Antibody loop swaps against UPF0146 protein B2G88_15775

The target is UPF0146 protein B2G88_15775 from Natronolimnobius baerhuensis: MINYLTRFEHVVEIGIGRRTDLAVTLENAGVSVVATDITQREVPAGVEFVEDDIVDPDLAVYADADAIYARNLPPELHRPALEVAREVDTAFYFTTLGGDQPTVPVERKTVQEGTLYVAHDGDEQST

The starting antibody Fv, numbered sequentially along each chain: VH: EVQLVESGGGLVQPGRSLKLSCLASGSSFKGRPIKWIRQAPGKGLEWVASIKKSGKMIYYADTVKGRFTISRDNARNTLYLQMTSLRSEDTALYYCAANLEGFPATMMHFWGPGTVVTVSS VL: EIVLTQSPTTMAASPGEKVTLNCLASSSGGRVTWYQQKSGASPKLWIYGTSFLDSGVPNRFSGSGSGTSYSLAISSMEAEDVATYYCLHRDRDNEITFGAGTKLELK

In silico complex, binder last:
Amino acid sequence: MINYLTRFEHVVEIGIGRRTDLAVTLENAGVSVVATDITQREVPAGVEFVEDDIVDPDLAVYADADAIYARNLPPELHRPALEVAREVDTAFYFTTLGGDQPTVPVERKTVQEGTLYVAHDGDEQST
Amino acid sequence: EVQLVESGGGLVQPGRSLKLSCLASGSSFKGRPIKWIRQAPGKGLEWVASIKKSGKMIYYADTVKGRFTISRDNARNTLYLQMTSLRSEDTALYYCAANLEGFPATMMHFWGPGTVVTVSS
Amino acid sequence: EIVLTQSPTTMAASPGEKVTLNCLASSSGGRVTWYQQKSGASPKLWIYGTSFLDSGVPNRFSGSGSGTSYSLAISSMEAEDVATYYCLHRDRDNEITFGAGTKLELK
């Protein structure tokens, strides 16, 4: 996952929870990270946090990102997150828990941690 | 491969307006962020404006805010820059530049040859 | 926002010399991109993400830096490296800032 994200200059993490390791690693590599969650979270220095719900988003939070990404994204959030990414013209990357399958069109990438999903519209226009 | 060609430059008086165009060929603009970059004679590069693929996400340099309008027509593979209230400091070669989709904003892979704008009394 | 100061303004180097071009950011900017522009030509993407060479860029080029100090280096100058080099930064608001450029000439 990190290898795909380190090429970007600015990214937004959806639902950071308590797991700040990826955001910190990205910031140390020079990638600007905004972390979001529906609940206020403490984040390390260098990572900016914004409380936001991807189902009822403030689009300004995502508007300037090169990509949005999520770890262990629940299936009910796949479509809402894709819709935000479409509205602000950003790439969307995510992983899932266990046997959960993507509910949106994706390209699959094999990474050290398992499968990284790259969301797209699933038609020729994605070329 | 996309090829970009700017047009619409010329000599204009201060306070007047001018509209630049950038036409893509070979490949579609669709799916690509596109920018206007300018270069004053003997000077460095200056970013002017950016527009993302849908045409909804638009950004301007402070030096042009309120005077310039960027827009795109994806069906015609054309980018526009409407310039108003032109000043002598707007004199420059104006490039359009496009990114590959899914790459950072600073990675402009395709550039046109530019169109010259001269603002002089 | 971030001002990029490139130094020197002009540099001359003989074939085979090591060249270092500097880009100083007014505050910590994370990443810097470099463009090469030859006289009479459009700029070309050269180095992105501070240190990654774009496709087709010769391996004698390298980029480095962190915090506020960044550089582009050429391990052995060649005549085809004569150009003006620009550093570039993008902030979170998608505002893009170029340095003023360093003109590299053959001695």

All structures and binding outcomes here are computed predictions, not assay measurements.

1. Heavy-chain G102D/P104A/A105G alters CDR-H3, where Pro104 rests on target Phe8 and Glu9 and the other two only graze the surface. The modelled interaction gets stronger, so this becomes the reference. The new residues touch little, but heavy-chain Thr106 gains a backbone hydrogen bond to target Glu9. A more flexible loop may let it settle there.

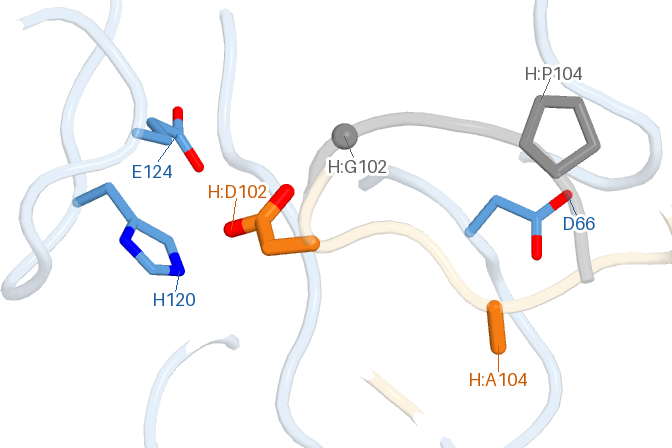
Heavy-chain P104A/G102D near target Asp66, His120 and Glu124, with old side chains gray, new ones orange and target residues blue. The close-ups each come from a single predicted structure, whose polar contacts are dashed; a bond that most other predictions lack is treated as absent in the text.

2. Next is light-chain G30N/R90N. Gly30 brushes the target's own Gly30, while Arg90 forms salt bridges with target Glu9 and Asp66. The result is a weaker modelled interaction. Asn90 hydrogen-bonds to target Glu9 and His10, but a short neutral amide probably cannot replace a positive charge between two acids.

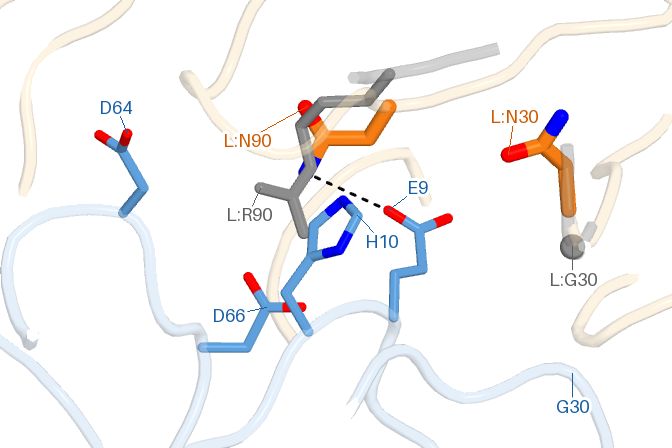
Light-chain R90N/G30N with target Glu9, His10, Asp64 and Asp66.

3. Heavy-chain F103W/T106R comes with light-chain G30A. Phe103 lies against target Phe8, Thr106 hydrogen-bonds to target Glu9, and light-chain Gly30 contributes little. The modelled interaction gets much weaker, with no reliable binding mode. Two larger side chains may crowd CDR-H3, though there are no contacts to check.

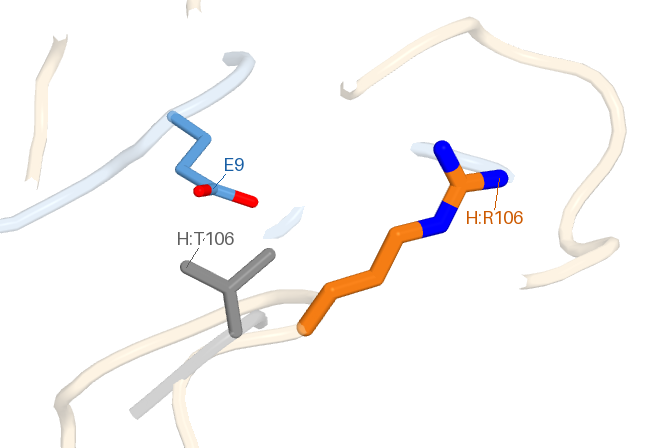
Heavy-chain T106R beside target Glu9.

4. Heavy-chain T106K joins light-chain N94R, replacing that same Glu9 partner and an asparagine that skims target Ala63 and Asp64. The modelled interaction weakens sharply. The antibody docks differently, with Arg94 on target Asp64 and Lys106 lacking a stable partner. Despite the nearby acid, position 106 seems ill suited to long basic side chains.

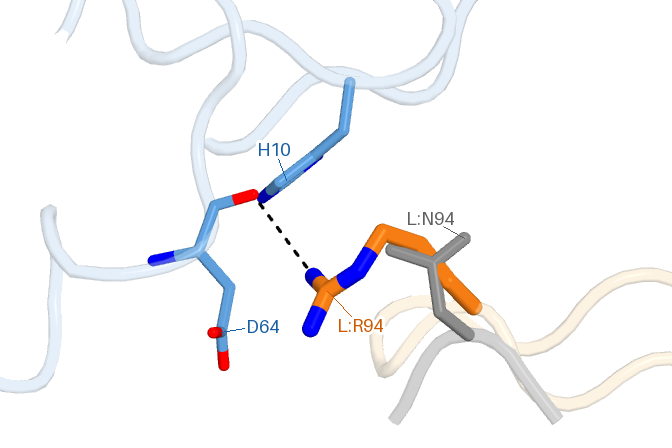
Light-chain N94R near target His10 and Asp64, with the old binder overlaid on the new pose.

5. In heavy-chain E101D/G105R, Glu101 has no lasting contact and Gly105 just reaches target Glu9 and Asp66. The modelled interaction comes out weaker. Asp101 pairs with target Arg7 and Arg105 with target Asp66, but heavy-chain Lys52, Met57 and Tyr59 lose contacts at target Ala63 and Ala65. The new salt bridges apparently cost CDR-H2 some of its fit.

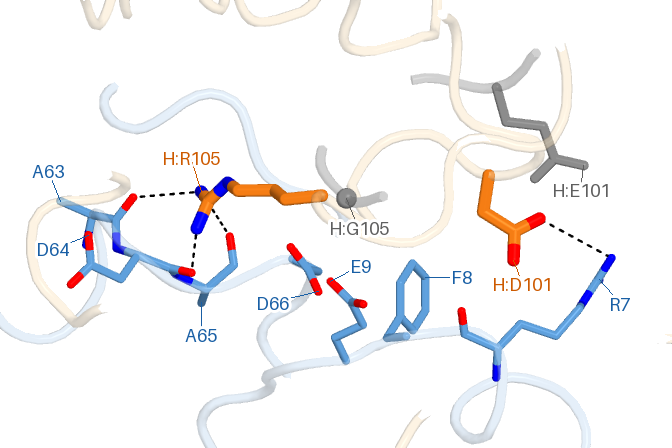
Heavy-chain G105R/E101D with target Arg7, Glu9, Asp64 and Asp66.

6. Heavy-chain G55A accompanies light-chain R92M. Gly55 grazes target Asp89, while Arg92 lies on target His10, hydrogen-bonds to Ser32 and pairs with Glu48. The modelled interaction weakens. Met92 keeps only the packing, so arginine's polar tip probably matters.

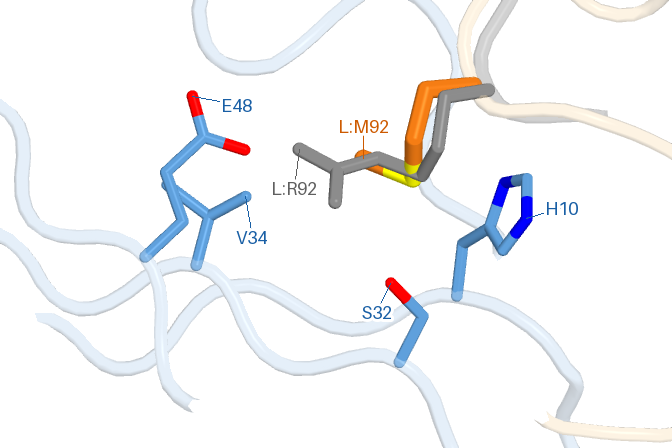
Light-chain R92M with target His10, Ser32, Val34 and Glu48.

7. Light-chain R31M/R92M replaces Arg92 together with Arg31, which hydrogen-bonds to the target backbone at Thr6 and Ala29. A much weaker modelled interaction follows. Both methionines pack without hydrogen bonding, and the antibody shifts. The drop exceeds that of design 6, suggesting that Arg31 also helps hold the pose.

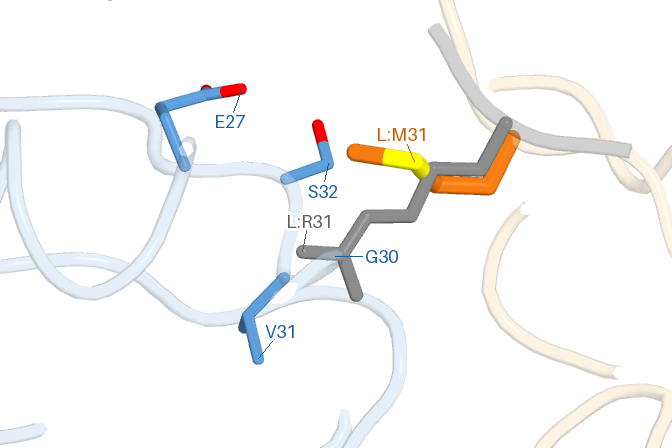
Light-chain R31M near target Glu27, Gly30, Val31 and Ser32, with the old binder overlaid on the new pose.

8. Heavy-chain M57Y/F103Y changes the residues resting on target Ala63 and Val88 (Met57) and on target Phe8 (Phe103). The modelled interaction strengthens, and both swaps enter the reference. Tyr57 keeps the packing and adds a hydrogen bond to the target's Glu87 backbone, while Tyr103 makes only light contact. A ring with a polar tip plausibly suits the small nonpolar patch.

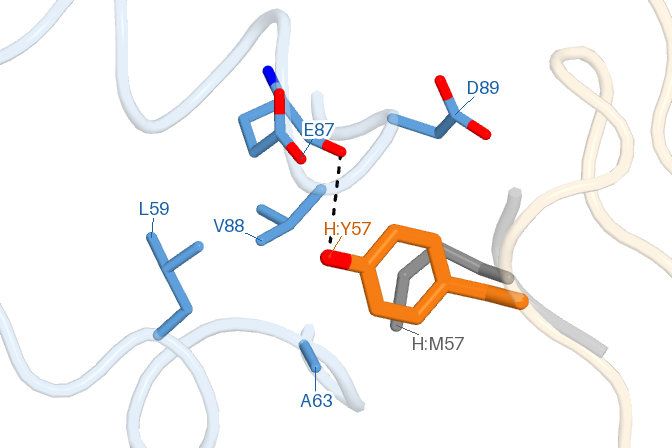
Heavy-chain M57Y with target Ala63, Glu87, Val88 and Asp89.

9. Light-chain R31L/T33V replaces Arg31, with its bonds to the target backbone, and a threonine that brushes target Glu9. The modelled interaction gets weaker. Leu31 leans on target Glu9 and Gly30 but has no side-chain donor, a likely handicap beside exposed carbonyls.

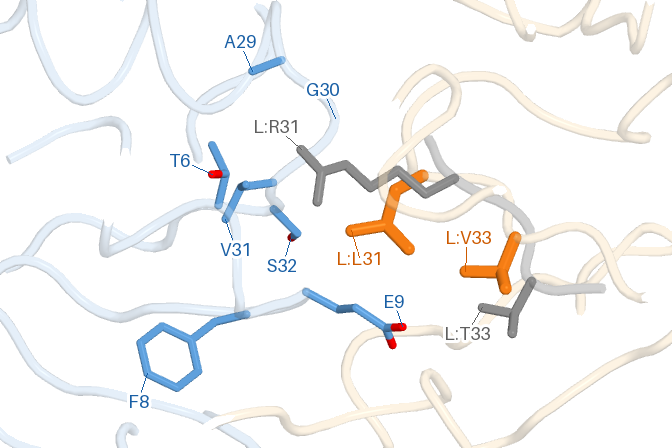
Light-chain R31L/T33V with target Thr6, Glu9, Ala29 and Gly30.

10. Heavy-chain D102G is combined with light-chain R31E/N94Q. Asp102 skims target Phe8 and Ala91, Arg31 binds the target backbone, and Asn94 now hydrogen-bonds to target Asp64. The modelled interaction becomes far weaker, and no dependable pose emerges. An acid facing carbonyls near target Glu9 is a reasonable suspect, but remains a guess.

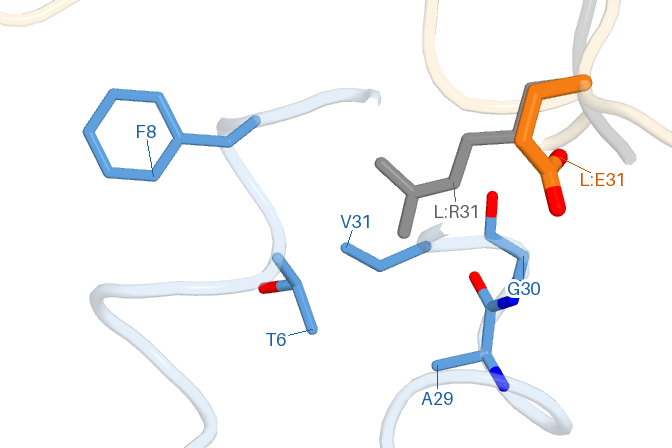
Light-chain R31E with target Thr6, Phe8, Ala29 and Gly30.

11. Heavy-chain T106S pairs with light-chain G30K. Thr106 bonds to and packs against target Glu9, and light-chain Gly30 hardly reaches the target. A stronger modelled interaction makes this the reference. Ser106 holds Glu9 through both side chain and backbone, while Lys30 adds a salt bridge to target Glu27. Keeping a small hydroxyl while reaching another acid probably explains the gain.

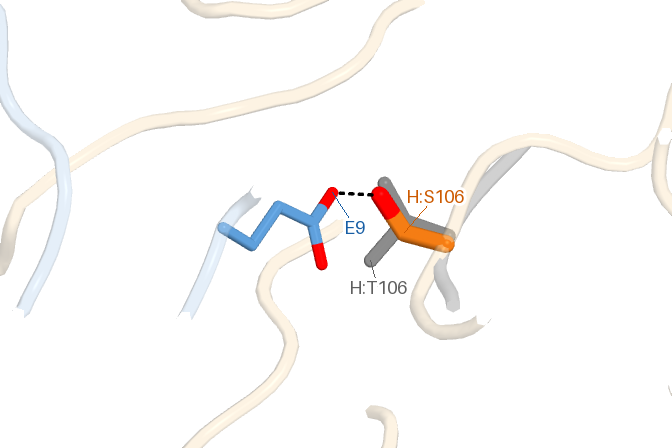
Heavy-chain T106S beside target Glu9.

12. Heavy-chain Y59L comes with light-chain R31Y/R92K. Tyr59 hydrogen-bonds to target Asp64, Arg31 to the target backbone at Thr6, Phe8, Ala29 and Gly30, and Arg92 holds target His10, Ser32 and Glu48. The modelled interaction is much weaker. Leu59 loses contact, Tyr31 moves to target Glu9 and His10, and Lys92 misses Ser32 and Glu48. Charge alone seems insufficient at 92, though three anchors change at once.

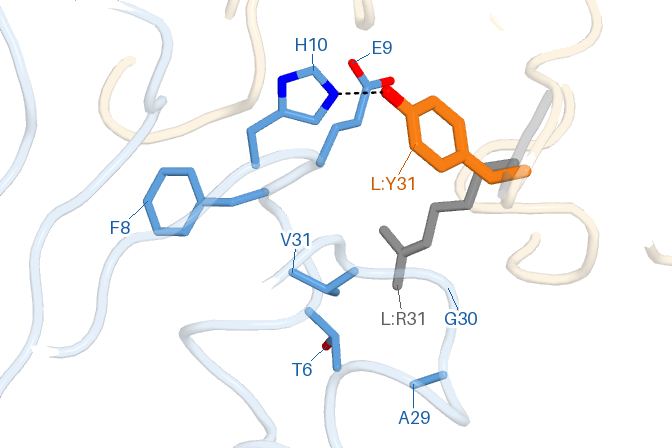
Light-chain R31Y with target Phe8, Glu9, His10 and Gly30.

13. Heavy-chain K53P joins light-chain R31Y/D93E. Lys53 rests on target Asp89, Arg31 holds the target backbone, and Asp93 sits near the like-charged target Asp64. This gives a weaker modelled interaction. Pro53 still packs, Glu93 barely meets Asp64, and Tyr31 bonds to target Glu9 instead of the backbone. That lost grip may outweigh any eased repulsion.

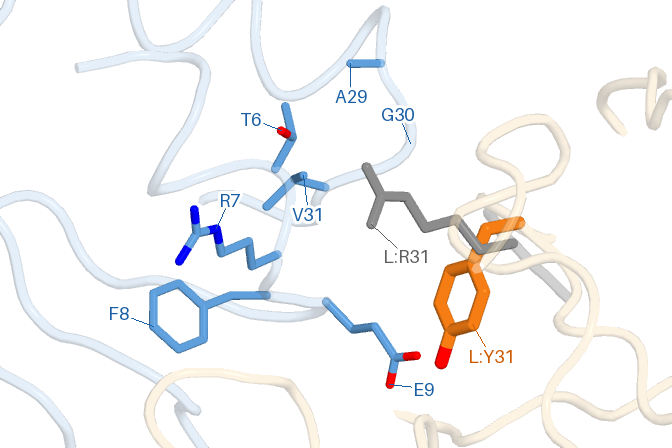
Light-chain R31Y with target Thr6, Glu9, Ala29 and Gly30.

14. Heavy-chain Y57V/A104K goes with light-chain D93Y. Tyr57 covers target Ala63 and Val88, Ala104 grazes target Asp66, and Asp93 neighbours target Asp64. The modelled interaction weakens greatly. Val57 reaches only Val88, Lys104 presses on target Phe8 and Asp66, and Tyr93 adds little. Light-chain Lys30 and Arg31 also lose contacts, so reduced coverage and a crowded CDR-H3 may both contribute.

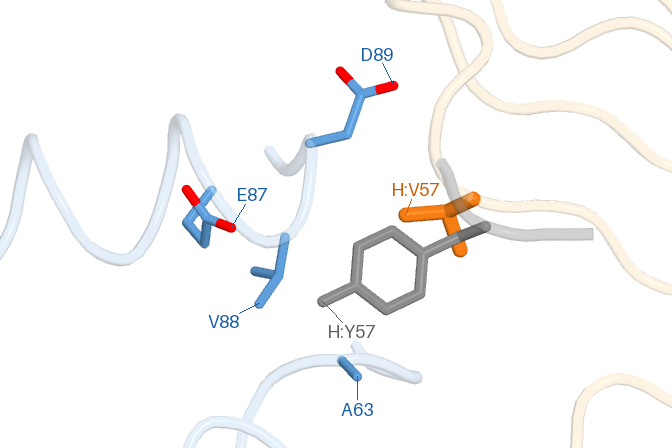
Heavy-chain Y57V with target Ala63, Glu87, Val88 and Asp89.

15. Heavy-chain L100G/H109D changes two residues without stable target contacts, alongside light-chain R31Q at the backbone-binding arginine. The modelled interaction gets weaker. Gln31 retains bonds to the target backbone at Phe8 and Gly30. The heavy-chain swaps still touch nothing, so any effect of theirs is presumably on loop shape.

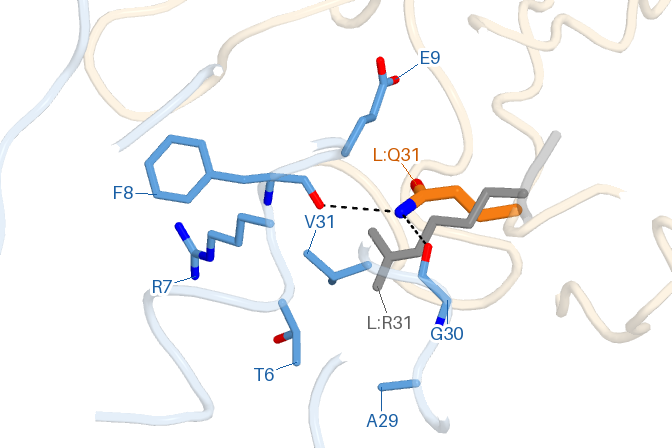
Light-chain R31Q with target Phe8, Glu9, Ala29 and Gly30.

16. Heavy-chain G31N/K53G is paired with light-chain R31Q. Heavy-chain Gly31 has no steady partner, Lys53 rests on target Asp89, and light-chain Arg31 binds the target backbone. The modelled interaction grows stronger, and all three swaps are kept. Heavy-chain Asn31 hydrogen-bonds to target Asp121, and CDR-H3 gains contacts with target Tyr93 and Arg7. Light-chain Gln31 keeps one backbone bond, to target Gly30. Since R31Q also appears in design 15, it may be tolerated rather than helpful.

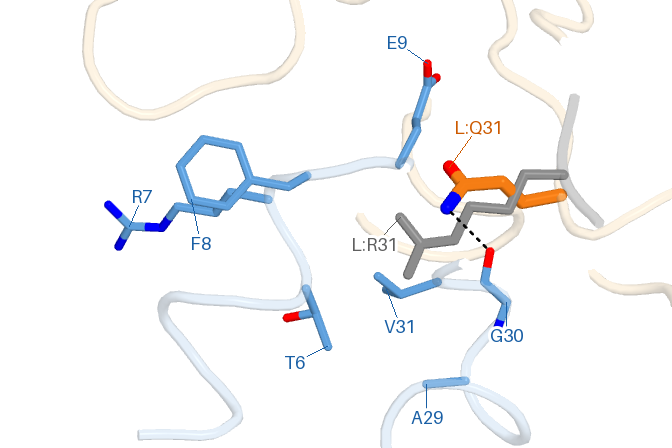
Light-chain R31Q with target Thr6, Arg7, Ala29 and Gly30.

Design 16 is the best overall, carrying the swaps from designs 1, 8, 11 and 16. Its modelled interaction is much stronger than the starting antibody's, and its interface is predicted with confidence: VH: EVQLVESGGGLVQPGRSLKLSCLASGSSFKNRPIKWIRQAPGKGLEWVASIKGSGKYIYYADTVKGRFTISRDNARNTLYLQMTSLRSEDTALYYCAANLEDYAGSMMHFWGPGTVVTVSS VL: EIVLTQSPTTMAASPGEKVTLNCLASSSGKQVTWYQQKSGASPKLWIYGTSFLDSGVPNRFSGSGSGTSYSLAISSMEAEDVATYYCLHRDRDNEITFGAGTKLELK

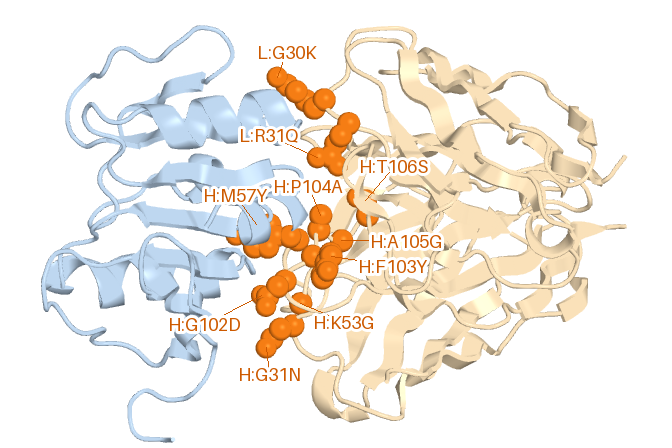
The final complex, with the target pale blue, the binder pale orange and side chains that differ from the start as orange spheres.

No swap is tested alone, so individual roles are inferred. The predictions favor basic side chains placed to reach the target's acids: light-chain Arg90 at Glu9 and Asp66, Arg92 at Glu48, and Lys30 at Glu27. In CDR-H2, they favor heavy-chain Tyr57 over target Ala63 and Val88, and Tyr59 at target Asp64. Heavy-chain Lys52, Ser54 and Lys56, never varied, hold target Glu87 to Asp89.

Against target Arg7 to Glu9, the predictions favor small residues at heavy-chain 104 to 106, with a hydroxyl at 106. Light-chain 31 does best with arginine or glutamine donating to the target backbone, and heavy-chain Asn31 extends the interface to target Asp121. They disfavor long basic side chains at heavy-chain 104 to 106, replacing light-chain Arg90 or Arg92, and nonpolar, aromatic or acidic residues at light-chain 31.